# Fitting a nanobody to an aromatic patch with a polar rim

Aromatic side chains on a protein surface offer plenty to bury, but a binder must match their shapes while also accommodating the charged and polar groups around them. That was the problem posed by this site on the ribosome silencing factor from Acholeplasma. The binder was a 120-residue nanobody. Every complex described here was modeled, and every binding outcome is a prediction rather than a measurement.

Target sequence: MQLLQQTIEILEKINAQDITVYEFLEKSPFYDYFVVATVNERASQSAVGYFNETLKSSIKQVEGKGQTGWLLIDLGDIVVHLFGEKDREFYGFDKRFMELKKKI

Starting nanobody: EVQLVESGGGLVQPGRSLTLSCAASGFIVDLYITGWYRQAPGKQRELVAAILRDKTKYIDSVRGRFTISRDNAKNSIYLQMNSLRPEDTALYYCARQQPNGLIFEDDVYWGQGTQVTVSS

In silico complex, binder last:
Amino acid sequence: MQLLQQTIEILEKINAQDITVYEFLEKSPFYDYFVVATVNERASQSAVGYFNETLKSSIKQVEGKGQTGWLLIDLGDIVVHLFGEKDREFYGFDKRFMELKKKI
Amino acid sequence: EVQLVESGGGLVQPGRSLTLSCAASGFIVDLYITGWYRQAPGKQRELVAAILRDKTKYIDSVRGRFTISRDNAKNSIYLQMNSLRPEDTALYYCARQQPNGLIFEDDVYWGQGTQVTVSS
């Protein structure tokens, strides 16, 4: 829970939009949460730096830096997915995981 | 380039054991959900077992008989199959989730497969 709150706070600092948490519970033994948010280009470029400031030891990998419109930051039990607005609609996470949405 | 090369399949009698191996390259196995799927003739491909770091998942029909494991030094995963049954006859695939894959059966990168046949 503390890692989840820290993640949300970082995303708020970079002005990410539509921050949505999907909780897996018994649906996955591998992850506790996906945290999905919409970012513009500036926020996407700065995101990894903000995560490195406070959560560097939790970062397992980062994928998609640059031009993909999808940035993945793997924190182990939590995976953060940052999309451009159109890319979020295209990849369809919100529809796919609708039943797992957590109130925050 | 992601590559997955399976080996260790064969023809065995019911009740016997086999070990499947999967050598991976182009990614670090410890960072991705990886595992084994199988496809019997005329059936859809189904998950058998998956692993991420210290966490594992098995389908009910193999629980207690099959064990998935990982060797990070060899960048490989294994499936120990004990007490084999004719129903385990299938082409077995090593697999890795795509970076955007969330559930073990969707968005998976596949190897070529290794045949396991359990027959008298």

Residues are numbered sequentially along each chain, without an antibody numbering scheme. Each mutant was made from the best design so far, called the baseline, and compared with it.

## The aromatic surface and its edge

The first mutation, L102→F, changed a CDR3 leucine that rested against target F93. Predicted affinity for the target was maintained. The phenylalanine lay against target Y31 and F34 instead, apparently trading one hydrophobic contact for others of similar worth. The baseline kept its leucine.

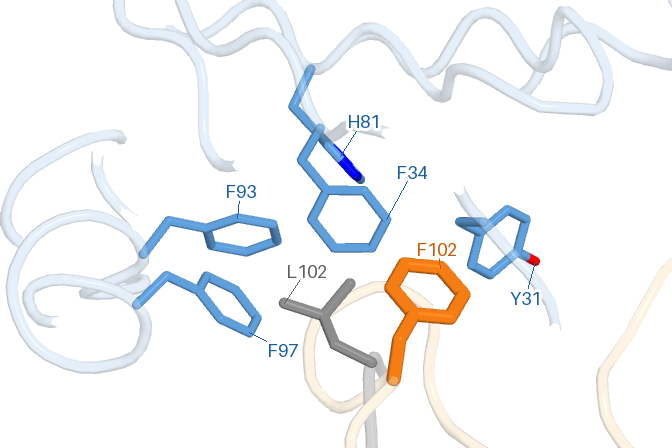
L102→F near target Y31, F34, F93 and F97, with the old side chain in gray, the new one in orange and target residues in blue. Dashes in these pictures mark polar contacts in a single prediction; the text follows the consensus of the predictions, so the two can differ.

In CDR1, L31→W replaced a leucine that leaned on target Q61 and made a backbone hydrogen bond to it. Under this mutation, computed affinity moved sharply downward. No reliable binding arrangement emerged, so there were no new contacts to inspect, but the indole may have been too bulky for this polar edge.

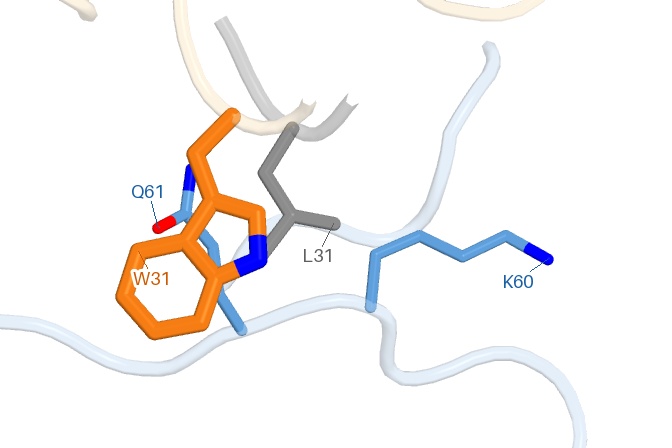
L31→W beside target K60 and Q61.

A50→V added two methyl groups to a CDR2 alanine that touched target F30. The mutant's predicted grip was far looser than before, and its position on the target was uncertain. A plausible reading is that the F30 ring sat too close to leave room for a branched side chain.

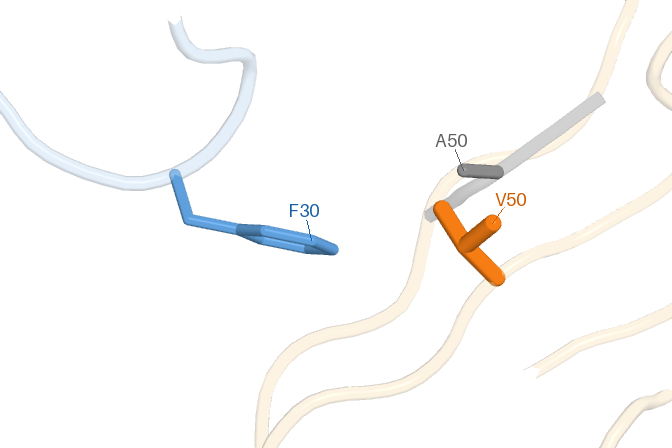
A50→V next to target F30.

Y32→H swapped out the CDR1 tyrosine that hydrogen-bonded to target E63. In the model, this looked like neither a better nor a worse binder, and the baseline stood. The histidine only grazed target Q61 and E63, which suggests that the tyrosine's hydrogen bond had been worth little.

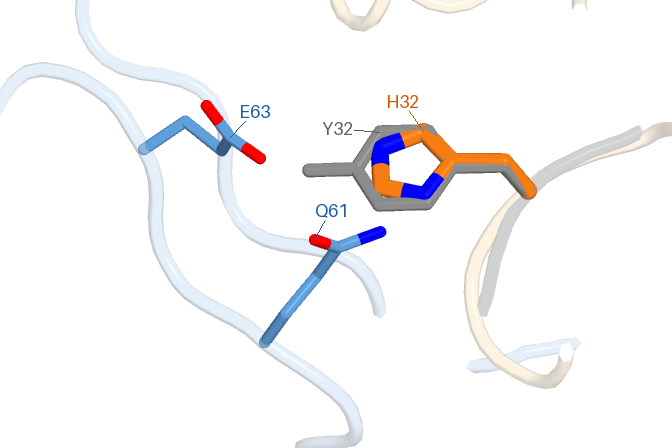
Y32→H with target Q61 and E63.

Y32→D + L52→I + N100→T altered all three loops. Besides the tyrosine's bond to target E63, it involved L52, which covered target F30 and Y31, and N100, which met target W70. The mutant was expected to bind far less avidly than the baseline, and it could not be placed with confidence. An aspartate near E63 might have been repelled, though any of the three mutations could have contributed.

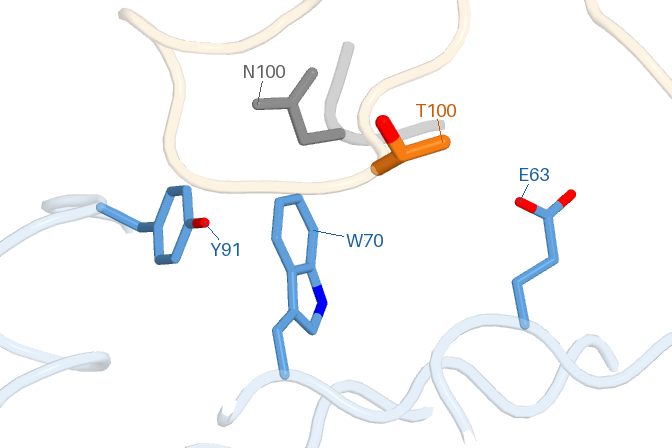
N100→T, with the mutant overlaid on the baseline's pose, near target E63, W70 and Y91.

## CDR1, CDR2 and the charged rim

L31→N put a small polar amide in place of the leucine beside target Q61. Predicted affinity increased, and this mutant became the baseline. The asparagine preserved both the packing and the backbone hydrogen bond with Q61, while binder R53 gained a contact with target K60. A compact polar group probably suited this rim better than leucine or tryptophan did.

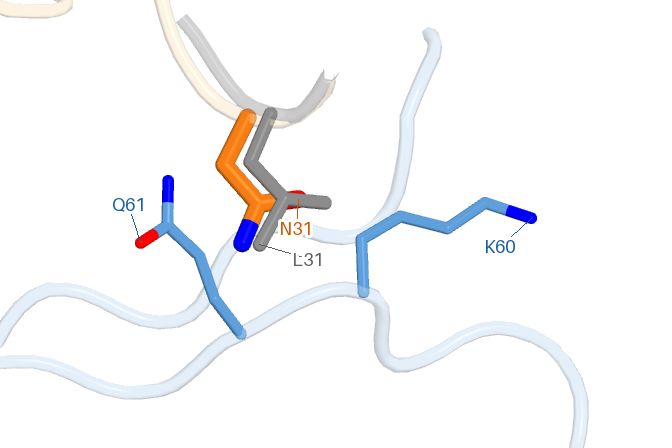
L31→N beside target K60 and Q61.

Next came I33→V + A50→S + R53→I. Binder I33 in CDR1 lay against target F30 and Y31, A50 touched F30, and R53 in CDR2 ran alongside target K60 and formed a salt bridge with D74. With these mutations, modeled affinity dropped steeply, and no dependable complex formed. Trimming a hydrophobic contact, putting a hydroxyl against a ring and removing a charge pair were all possible costs, but their effects could not be separated.

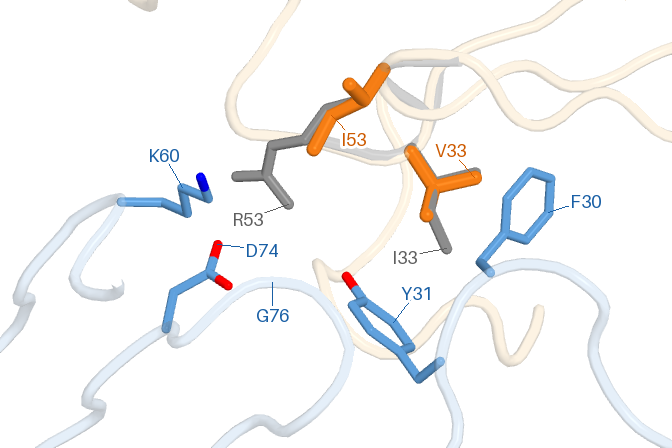
R53→I and I33→V, overlaid on the baseline's pose, with target F30, Y31, K60 and D74.

I28→T changed a CDR1 residue with no consistent target contact. The predicted grip was looser than before. Threonine made no lasting contact either, so the interface did not explain the loss. The isoleucine may have helped support the loop from within.

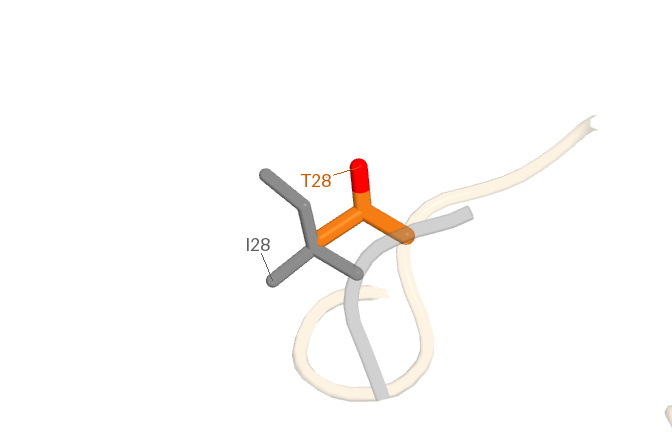
I28→T, with no target residue near enough to be drawn.

Y32→K + K57→E + I103→F again spanned the three loops. Y32 touched and hydrogen-bonded to target E63, K57 rested on target P29, and I103 had no regular partner in this baseline. The modeled mutant looked like a better binder, and all three mutations were carried forward. K32 formed a salt bridge with E63, E57 still met P29, and F103 found no stable contact. The new charge pair is the most visible explanation, although the lysine was never tested alone.

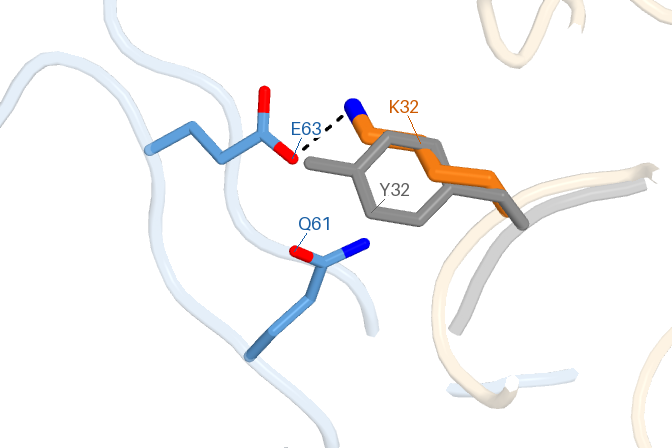
Y32→K with target Q61 and E63.

## CDR3 and the aromatic surface

L102→I shifted the branch point of a leucine that now only brushed target K27, R96 and F97. The mutant was predicted to bind about as well as the baseline and was not kept. Isoleucine settled against target F24 and F97. Together with the earlier phenylalanine, this suggested that position 102 could accept several hydrophobic shapes.

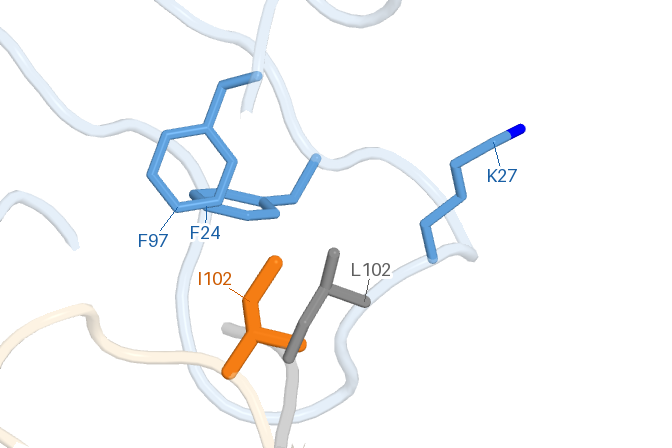
L102→I among target F24, K27 and F97.

I33→L + Q98→Y + P99→L combined one CDR1 mutation with two in CDR3. I33 contacted target F30 and Y31, Q98 had no persistent partner, and P99 sat against target Y31 and L72. Predicted affinity decreased greatly. L33 kept F30 but lost Y31, Y98 skimmed target Y91, and L99 met target F93. Losing two contacts with Y31 may have mattered, as may losing the proline's constraint on the loop.

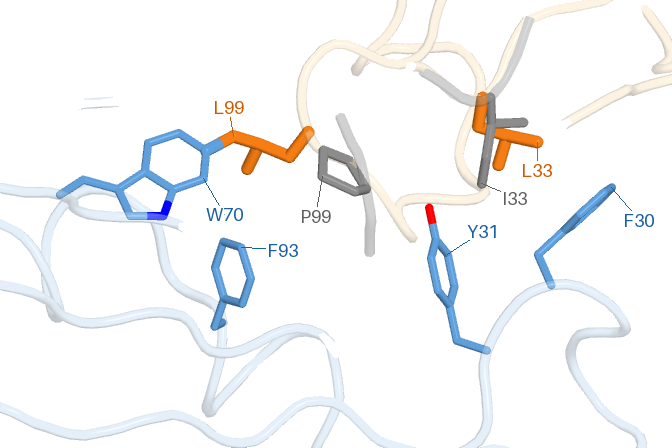
P99→L and I33→L, with the baseline overlaid on the mutant's pose, near target F30, Y31, W70 and F93.

I33→W + R53→H + N100→V replaced the isoleucine on target F30 and Y31, the arginine at target K60 and D74, and an asparagine then touching target F34. Under this combination, computed affinity moved far downward, leaving no trustworthy pose. Tryptophan could have crowded the rings, and a mostly neutral histidine would be a poor substitute in a salt bridge, but no single cause was isolated.

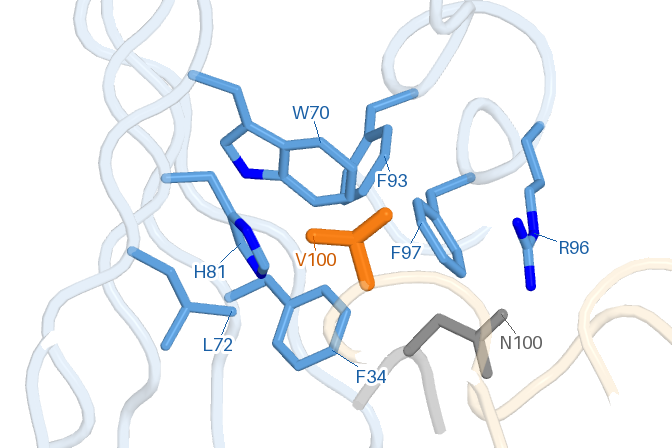
N100→V, overlaid on the baseline's pose, with target F34, W70, F93 and R96.

E105→D shortened an acidic CDR3 side chain that had no sustained contact with the target. The modeled grip was no tighter or looser than before, so the glutamate stayed. Aspartate also lacked a partner, consistent with a conservative change away from the contact surface.

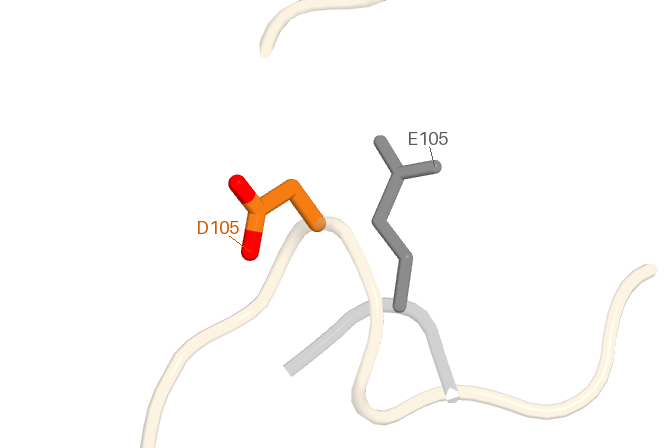
E105→D, with the baseline overlaid on the mutant's pose and no target residue close enough to show.

V108→L enlarged a residue toward the end of CDR3, also without a regular target contact. In the predictions, this looked like a better binder, and it became the baseline. The leucine did not itself engage the target, but other loop residues gained contacts. Binder Q97 hydrogen-bonded to target Y31, N100 bonded to the backbone of target Y91, and L102 came against Y31. The larger side chain may have acted indirectly, by changing how CDR3 sat.

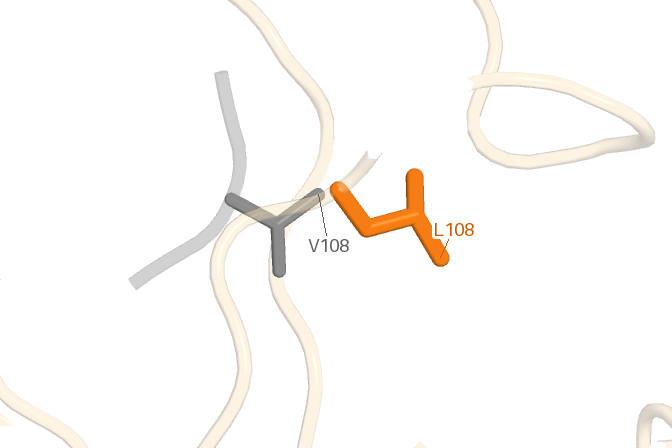
V108→L, with no target residue within drawing range.

## The loops around target F30 and Y31

N31→L + Q97→P + P99→F restored the original CDR1 leucine and relocated a proline within CDR3. Binder N31 had touched target Q61, Q97 had bonded to target Y31, and P99 had rested on target W70. This mutant was expected to bind much less avidly than the baseline.

The nanobody shifted on the target. L31 touched Q61 and made a backbone hydrogen bond to it, and F99 still met W70, but P97 had no partner. Binder N100 lost its contacts with target Y91, F93 and R96 and bonded to Y31 instead, while E57 picked up target F30. Moving the proline may have distorted CDR3, and the earlier single mutation suggests that the return to leucine also cost something.

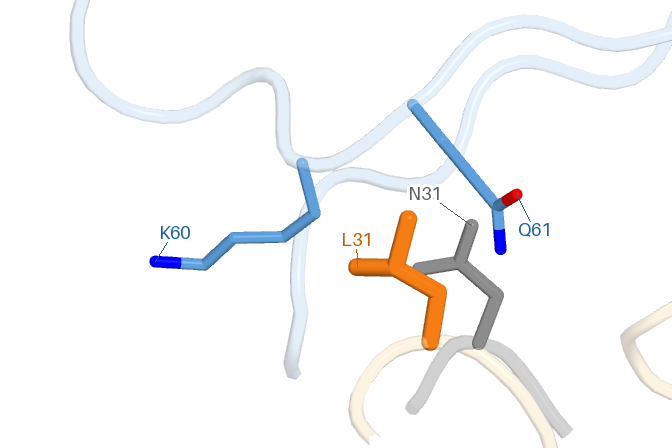
N31→L beside target K60 and Q61.

I51→D introduced a charge at a CDR2 position that only lightly touched target F30. Predicted affinity fell a long way, and the model gave no convincing placement. This isoleucine usually points into a nanobody's core, so aspartate may have unsettled the strand carrying A50 and L52.

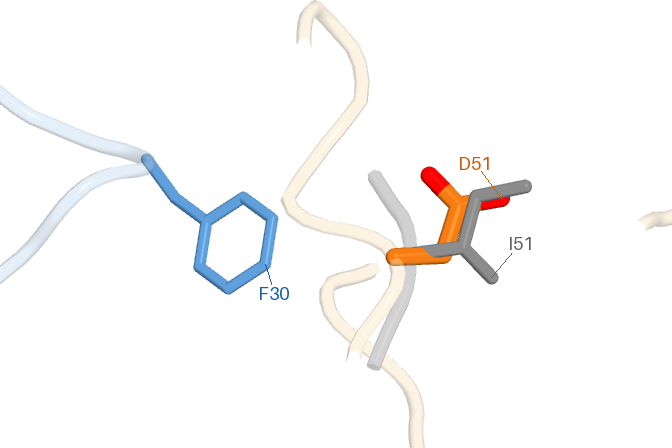
I51→D, overlaid on the baseline's pose, near target F30.

## The whole interface

The best design carried L31→N + Y32→K + K57→E + I103→F + V108→L. It was predicted to bind far better than the starting nanobody, and its interface was modeled with confidence.

Final nanobody: EVQLVESGGGLVQPGRSLTLSCAASGFIVDNKITGWYRQAPGKQRELVAAILRDKTEYIDSVRGRFTISRDNAKNSIYLQMNSLRPEDTALYYCARQQPNGLFFEDDLYWGQGTQVTVSS

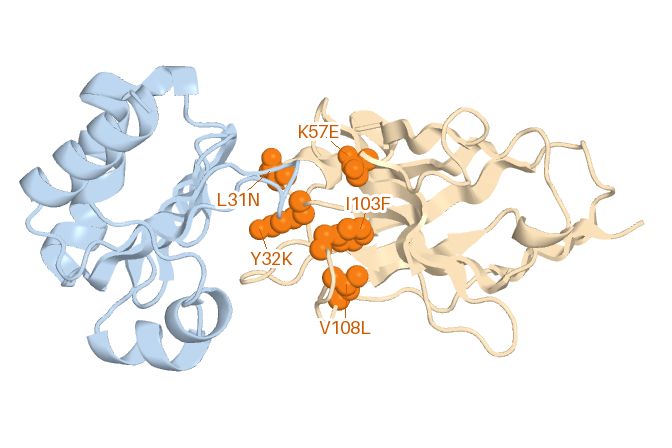
The final complex, with the target in pale blue, the binder in pale orange and side chains that differ from the start as orange spheres.

The predictions favored a close hydrophobic fit around target F30 and Y31, supplied by binder I33, a small A50 and L52. Around that center they favored complementary charges, with binder K32, R53 and K55 facing target E63, D74 and D77, respectively, and a compact polar N31 beside target Q61.

In CDR3, the favored arrangement had Q97 hydrogen-bonding to target Y31, P99 on target W70, and N100 bonding to the backbone of target Y91 and contacting F93 and R96. Position 102 accepted each hydrophobic side chain tried. Residues with little or no target contact mattered too, with isoleucine preferred at 28 and 51 and leucine at 108.

The predictions argued against tryptophan at binder position 31, valine at 50, and polar or charged replacements at 28 and 51. Every mutant that altered I33, R53, P99 or N100 also fared much worse, though always in combination with other mutations, so preserving each of them is a sensible precaution rather than a demonstrated requirement.